The starting design is a 118-residue nanobody directed at a CRISPR-associated protein from Rhodospirillales.

Target sequence: MSTPERNIGAQAFGWWRTLIPEKLEDGPINRGALARLRRAGDPVELAFIKEVAQLQRRLKAKEDEMIKVARIAHLLAHVRENAFPKVARALGPQAGDEDKAPMSEARFRRLLQVRDPEDIDLRLIRAVKMLKGAANVADLADAVWWWNDKTRRYWAFQYFNAPPPEDEAA

Starting nanobody: QVQLQESGGGLVQAGGSLRLSCAASGYTSSIIGTGWYRQAPGKEREFVAAILSGGSTNYADSVKGRFTISRDNAKNTVYLQMNSLKPEDTAVYYCAADLGDRPSPYYWGQGTQVTVSS

Folding the sequences together gives this model.
């Protein structure tokens, strides 16, 4: 029996909540930390931010995974509100009068094609902005951690509101 | 791993009310959100409402003010109170759970039929 997997998305969500509490009684929004995380575009610079170290501990990330931790922290600092719909579903065509997608199909297909981590991260930040800062935090964190062919295929099905392949449903 | 059981669907007149339930069992990980989707004949599945682990809620514009989502943690059950029902609300309603594990689909229930007659 394998060891339990790390819950990357769920742990990143909990970490994000320490910066943007759901209710005022849970504490103020940590605007200073968010600003520092958004401004830093270099993993080395991000490594000096204490909230990145807090994320690393929550994710139980190894030293060679610290770039992914920094990338997640940078991206999530742009999310202002958590949302339930998966990110790719939210970016795609919505049922309604216009059938407009917050992200055009051309832009979405380009996102799925890029492989350079810096370019992926910039495009994901743009996607969050197209969603007006409301995105599924756990789904975003998982996407950065596992940006592989399976994730990209799953995102394509979600974008187009198509059922997932049967071998992926389990 | 996680099993979801919907109940509470049925036939109701326009203007009436129904309460849907989604009971979760078998889960060993924290659920970070539970939501409802619906699918009417010939239409795509659409988001209805969700409640997140911290208690915040999301609603589709088409149901705001009429539907209320809530949670009973002791029973591991999420409720969708549907008031002022319209024929347009007729659909199969599916419960979906998000566990925030690796990029995976939601965990889905089997669905419960809601039919609103005029």
């Amino acid at each position: 029996m394998s060891t339990p997997e790390r819950n990357i998305g769920a742990q990143a969500f909990g970490w994000w909540r320490t910066l943007i509490p759901e209710k005022l009684e849970d504490g103020p929004i940590n605007r200073g930390a968010l600003a520092r995380l958004r401004r830093a575009g270099d993993p080395v610079e991000l490594a000096f931010i204490k909230e990145v170290a807090q994320l690393q501990r929550r994710l139980k990330a190894k030293e060679d995974e610290m770039i992914k931790v920094a990338r997640i922290a940078h991206l999530l600092a742009h999310v202002r509100e958590n949302a339930f719909p998966k990110v790719a579903r939210a970016l795609g065509p919505q049922a309604g009068d216009e059938d407009k997608a917050p992200m055009s199909e051309a832009r979405f297909r380009r996102l799925l094609q890029v492989r350079d981590p810096e370019d992926i991260d910039l495009r994901l930040i743009r996607a969050v902005k197209m969603l007006k800062g409301a995105a599924n935090v756990a789904d975003l964190a998982d996407a950065v951690w596992w940006w592989n062919d399976k994730t990209r295929r799953y995102w394509a099905f979600q974008y187009f509101n198509a059922p997932p392949p049967e071998d992926e449903a389990a | 791993q996680v099993q979801l059981q919907e109940s509470g669907g049925g036939l109701v007149q326009a203007g009436g009310s129904l309460r849907l339930s989604c009971a979760a069992s078998g889960y060993t990980s924290s659920i970070i959100g539970t939501g409802w989707y619906r699918q009417a004949p010939g239409k795509e599945r659409e988001f209805v409402a969700a409640i997140l682990s911290g208690g915040s809620t999301n609603y589709a514009d088409s149901v705001k003010g009429r539907f209320t989502i809530s949670r009973d943690n002791a029973k591991n059950t999420v409720y969708l109170q549907m008031n002022s029902l319209k024929p347009e609300d007729t659909a199969v309603y599916y419960c979906a759970a998000d566990l925030g594990d690796r990029p995976s689909p939601y965990y889905w229930g089997q669905g419960t039929q809601v039919t609103v007659s005029s």

Numbering runs sequentially along each chain and follows no antibody scheme. Every structure, and every rise, fall or tie in binding, is a computational estimate rather than a measurement.

The nanobody gathers Y37, F47, A50, L52, A96, D98 and Y106 around F84, an aromatic residue in a target loop. In CDR3, D98 forms a salt bridge with target K86, while residues 102 to 105 lie along target D142, W146 and Y154. CDR2 hydrogen-bonds to target E22, and the framework to target N161. Each variant is made from the best design so far, called the parent.

## Variant 1: I32->V and S104->D

Set against the parent, the variant with I32->V and S104->D is predicted to bind far more weakly. In the parent, I32 of CDR1 rests against target A10, and the backbone of S104 in CDR3 hydrogen-bonds to target Y154. Valine shortens a hydrophobic side chain and aspartate adds a negative charge. Either could be costly, but the variant has no reliable modelled placement to show which.

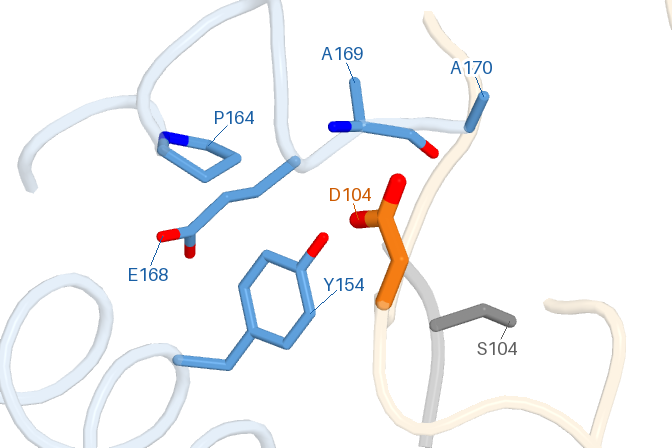
S104->D near target Y154, P164 and E168, with the old side chain gray, the new one orange and target residues blue. Dashes in these pictures mark polar contacts in a single prediction; the text goes by what most predictions agree on, which may be fewer bonds.

## Variant 2: A96->Y and Y106->W

The model suggests that A96->Y with Y106->W leaves affinity much lower than before. Both original CDR3 residues touch target F84, and Y106 also hydrogen-bonds to the backbone of target F84 and K86. No dependable complex emerges. Two larger side chains may crowd this loop, and tryptophan lacks the tyrosine hydroxyl.

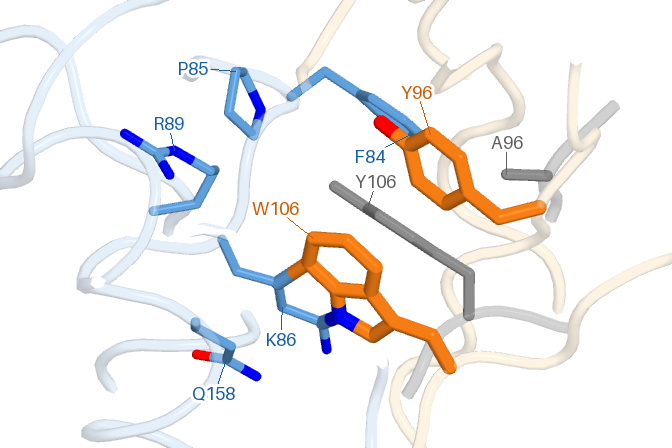
Y106->W and A96->Y with target F84, P85, K86, R89 and Q158.

## Variant 3: G33->V and S104->L

Swap in G33->V and S104->L, and the nanobody is expected to be a far weaker binder. G33 in CDR1 only grazes target F84, while S104 bonds to target Y154 through its backbone. Both mutations add hydrophobic bulk where room may be limited, although the variant's position is too uncertain to confirm a clash.

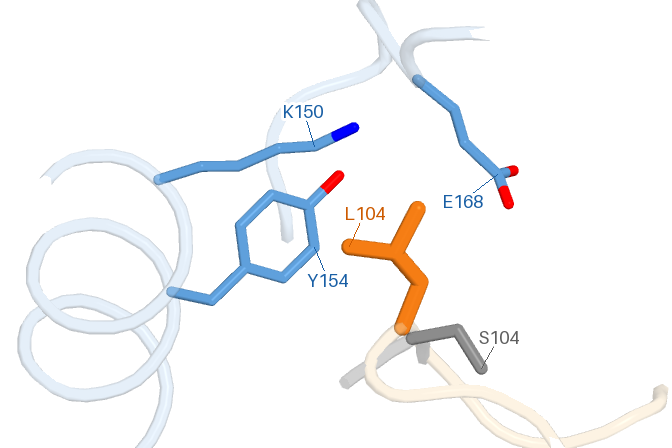
S104->L with target K150, Y154 and E168.

## Variant 4: D101->N and Y106->K

The computed change in binding for D101->N with Y106->K is a large decrease. D101 in CDR3 makes only glancing contact with target N7 and D142, whereas Y106 lies against target F84 and K86. Lysine removes the ring and could bring a positive charge beside K86. That makes it the likelier cause, but the mutations are not separated and no trustworthy binding mode is found.

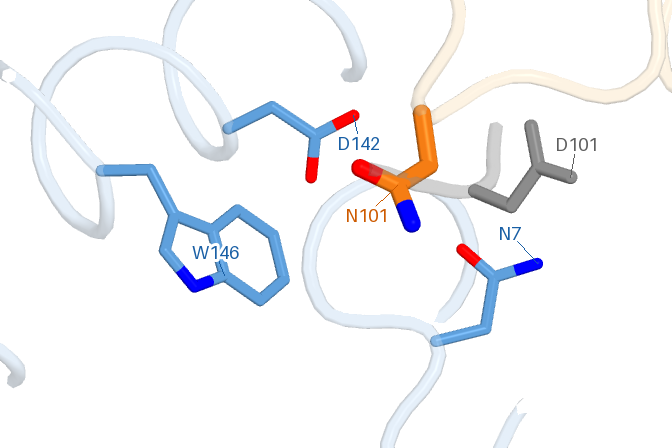
D101->N with target N7, D142 and W146.

## Variant 5: N58->R

Compared with the parent, the N58->R variant has stronger predicted binding. N58 in CDR2 hydrogen-bonds to the backbone of target F84. Arginine instead lies along target E81, forms a salt bridge with it and bonds to the backbone of target N82. Its length and positive charge plausibly suit this acidic edge of the loop.

Elsewhere, binder S53 gains a hydrogen bond to target R17 and S104 settles against target Y154, while D98 loses its packing with target F84. N58->R is carried forward in the new parent.

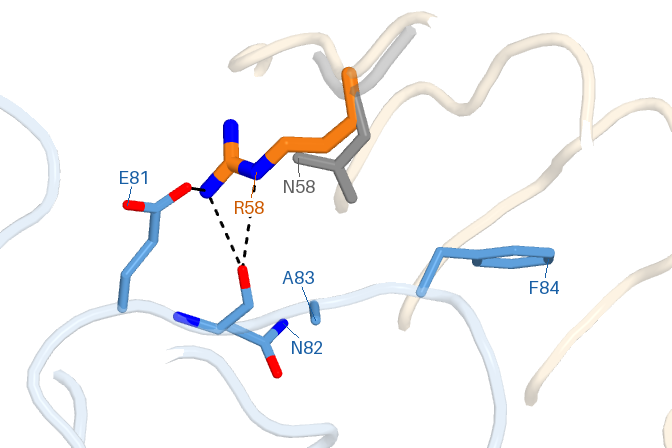
N58->R with target E81, N82, A83 and F84.

## Variant 6: T28->I

According to the model, T28->I leaves affinity about where it was. Neither threonine nor isoleucine at this CDR1 position keeps a lasting contact with the target, which probably explains the tolerance. Binder R102 gains packing with target W146 and S104 loses contacts with target K86 and Y154, with no clear net effect. The parent keeps T28.

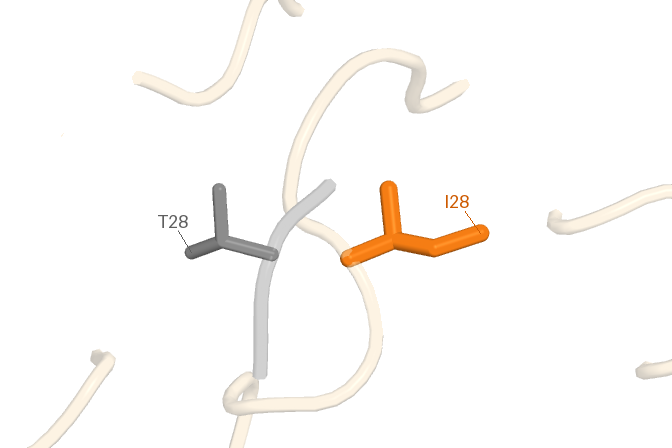
T28->I, with the old binder overlaid on the new pose and no target residue near enough to draw.

## Variant 7: R58->A and R102->I

With R58->A and R102->I in place, the nanobody ends up a much weaker predicted binder. Alanine at 58 gives up the contacts with target E81 and N82. In CDR3, I102 sits against target D142 and W146, where the parent's arginine only brushes D142. Binder contacts with target A10 and R17 also disappear. The lost salt bridge is a reasonable suspect, though I102 may contribute.

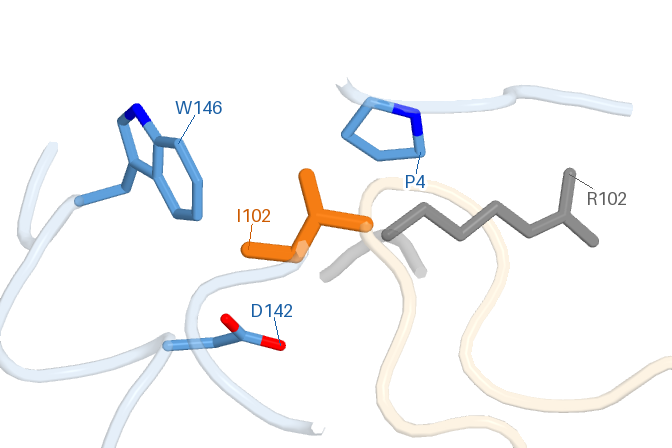
R102->I with target P4, D142 and W146.

## Variant 8: L99->G and S104->K

For L99->G with S104->K, the prediction is a steep drop in binding. L99 in CDR3 scarcely reaches target A10. In this parent, S104 leans on target Y154 and makes a backbone hydrogen bond to target K86. The variant cannot be placed reliably. Glycine may loosen CDR3, and lysine may be too long for the serine's niche.

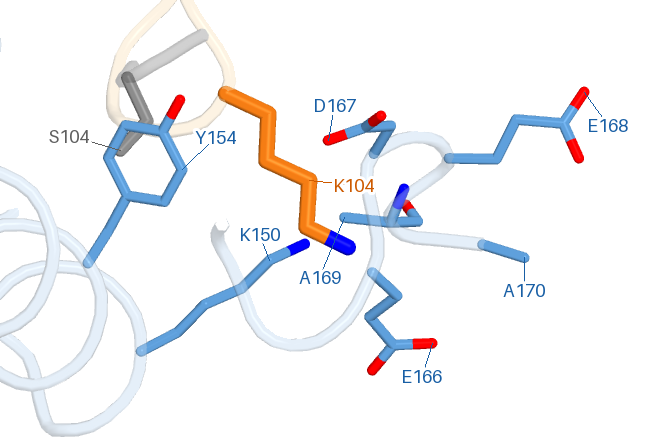
S104->K overlaid on the parent's pose, with target K150, Y154 and E166 to A170.

## Variant 9: R58->N and D101->V

The variant with R58->N and D101->V proves far inferior to the parent in modelled binding. Asparagine recovers its bond to the backbone of target F84 but surrenders target E81 and N82. V101 presses against target N7, which aspartate only skims, and binder contacts with target A10, R17 and Y154 are lost. Undoing the favorable arginine probably explains part of the fall, leaving valine's share unknown.

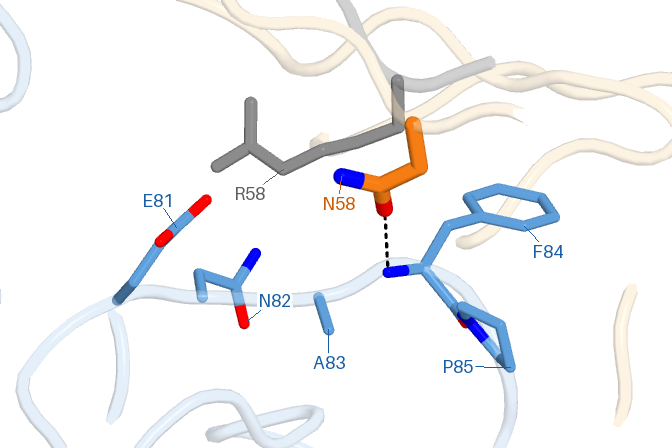
R58->N with target residues E81 to P85.

## Variant 10: Y106->A

The model puts affinity after Y106->A far below the parent's. Tyrosine packs against target F84 and K86 and hydrogen-bonds to their backbone. An alanine side chain offers little surface and no hydrogen bond, and no convincing complex remains. This single mutation isolates Y106 as important, though it does not distinguish the ring's role from the hydroxyl's.

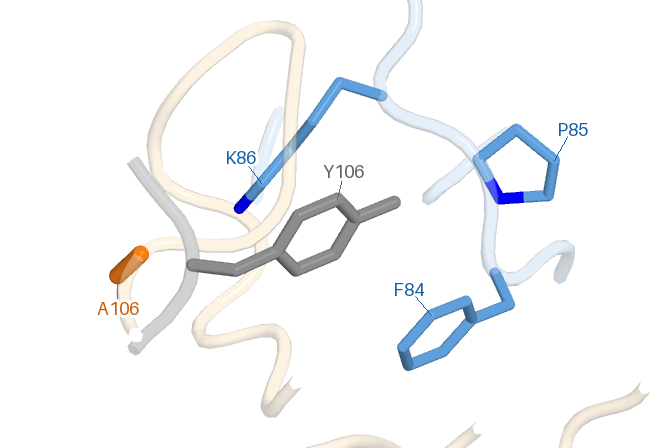
Y106->A overlaid on the parent's pose, with target F84, P85 and K86.

## Variant 11: S104->E and Y106->W

Introduce S104->E and Y106->W, and the expected result is a far weaker binder. Glutamate replaces a small neutral residue beside target Y154, and tryptophan changes the ring that meets target F84 and K86. The new contacts cannot be assigned with confidence. Aromatic character alone may be insufficient at 106, but here, as in variant 2, tryptophan comes with a second mutation.

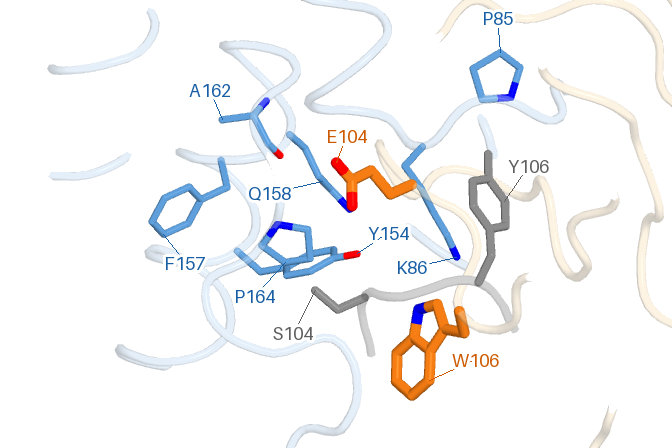
Y106->W and S104->E overlaid on the parent's pose, with target P85, K86, Y154, F157 and Q158.

## Variant 12: S53->T and Y106->K

The predicted effect of S53->T with Y106->K is a large loss of binding. S53 in CDR2 hydrogen-bonds to target R17, and threonine retains a hydroxyl that could do so. Lysine is the more drastic change, removing the ring from target F84 and K86. The model finds no secure placement, and variant 10 suggests that losing tyrosine could be enough to explain it.

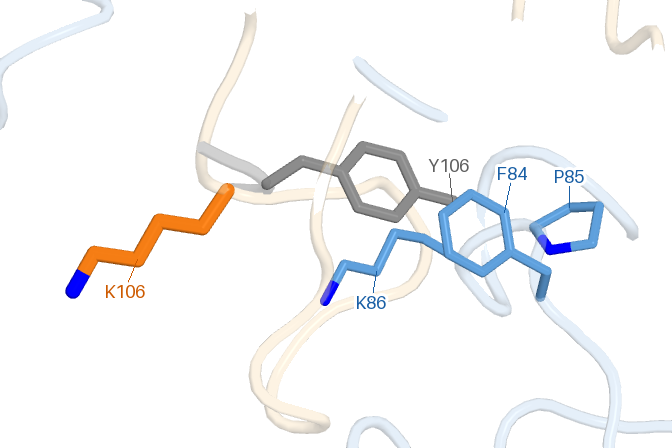
Y106->K overlaid on the parent's pose, with target F84, P85 and K86.

## Variant 13: R58->H and D101->Y

Against the parent, the variant with R58->H and D101->Y shows much poorer computed binding. Histidine, shorter than arginine and mostly uncharged, holds neither target E81 nor N82. Y101 remains at the fringe, lightly touching target N7 and D142, and binder contacts with target A10 and R17 are lost. This fits a preference for arginine at 58 without excluding a cost from Y101.

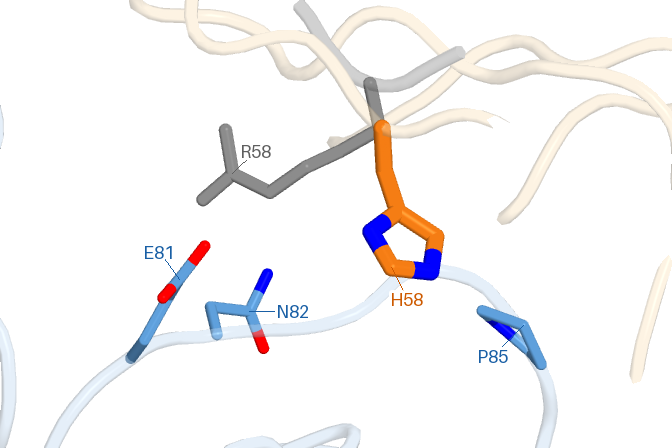
R58->H with target E81, N82 and P85.

## Variant 14: L52->F and P103->N

The model indicates that L52->F with P103->N raises affinity. L52 in CDR2 contacts target F84 in the parent, whereas phenylalanine spreads across N82, A83 and F84. In CDR3, position 103 trades proline's contact with target W146 for asparagine's with target K150.

Binder E46 now meets target A95, the G55 backbone bonds to target E22, and D98 returns to target F84, while hydrogen bonds from binder S53, G100 and S104 are lost. The broad ring may cover the loop better, and removing proline may let CDR3 adjust, but neither can be credited alone. Both mutations pass into the new parent.

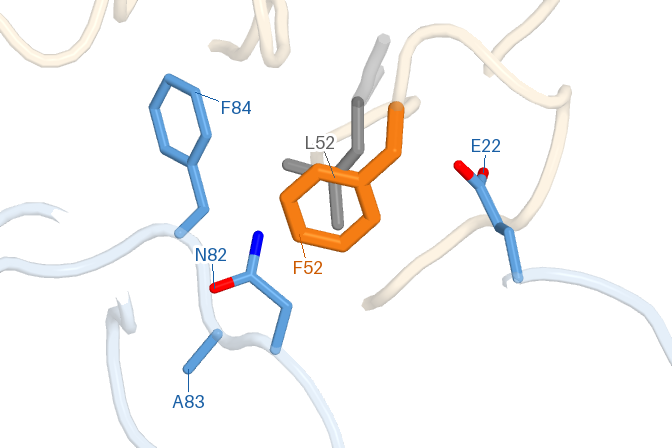
L52->F with target E22, N82, A83 and F84.

## Variant 15: I32->T

Swap in I32->T, and the nanobody becomes a far weaker binder in the model. In this parent I32 rests against target F13, as does its replacement. Binder N103 gains a hydrogen bond to target T151, but E46, R102 and P105 lose contacts with target A95, E5 and K86, respectively. The local contact does not explain so large a fall. A smaller, polar side chain may support the aromatic F13 less well.

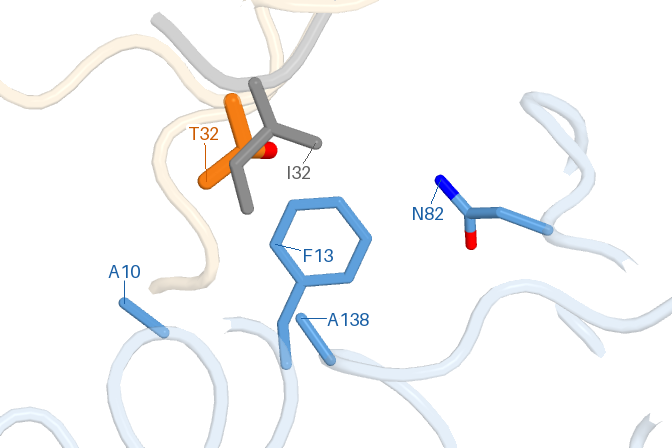
I32->T with target A10, F13, N82 and A138.

## Variant 16: F52->R

The computed change for F52->R is a sharp decrease in binding. Phenylalanine covers target N82, A83 and F84, while the arginine variant has no well-defined position on the target. A flexible, charged side chain is costly to bury, so this patch probably needs a hydrophobic partner such as leucine or phenylalanine.

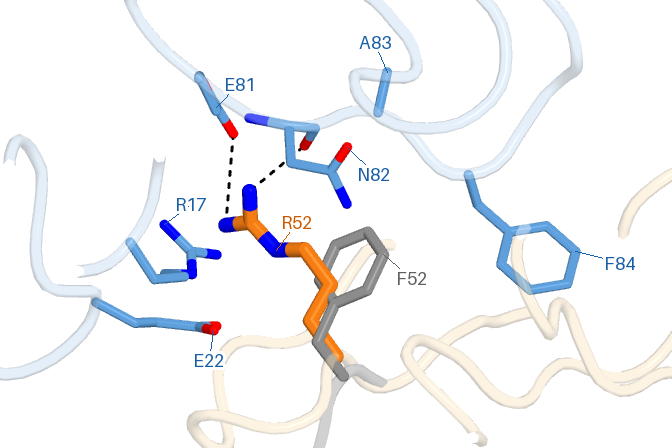
F52->R with target R17, E22 and E81 to F84.

## The resulting design

The best design overall is variant 14, which carries L52->F, N58->R and P103->N. It is predicted to bind far better than the starting nanobody, and its interface is modelled with confidence.

Final sequence: QVQLQESGGGLVQAGGSLRLSCAASGYTSSIIGTGWYRQAPGKEREFVAAIFSGGSTRYADSVKGRFTISRDNAKNTVYLQMNSLKPEDTAVYYCAADLGDRNSPYYWGQGTQVTVSS

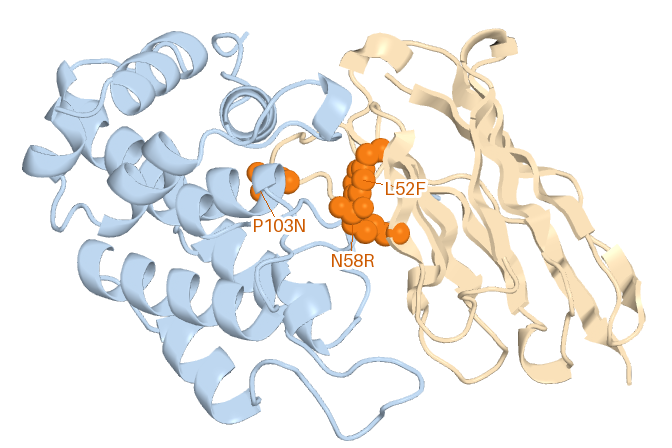
The whole final complex, with the target pale blue, the binder pale orange and side chains that differ from the start as orange spheres.

## What this target wants

The predictions favor a binder that encloses the target loop from E81 to K86. Tyrosine at binder position 106 supplies both packing and hydrogen bonds to that loop's backbone. Arginine at 58 reaches target E81, and D98 pairs with target K86. Binder Y37, F47, A50, A96 and a hydrophobic residue at 52 surround target F84, with F52 favored in combination with N103. Outside this cluster, isoleucine at 32 suits target F13.

The predictions argue against replacing Y106 or R58, putting arginine at 52, or making position 32 smaller and polar. Serine is the safer choice at 104, although every replacement there comes with another mutation. Position 28, away from the target, tolerates isoleucine but gains nothing from it.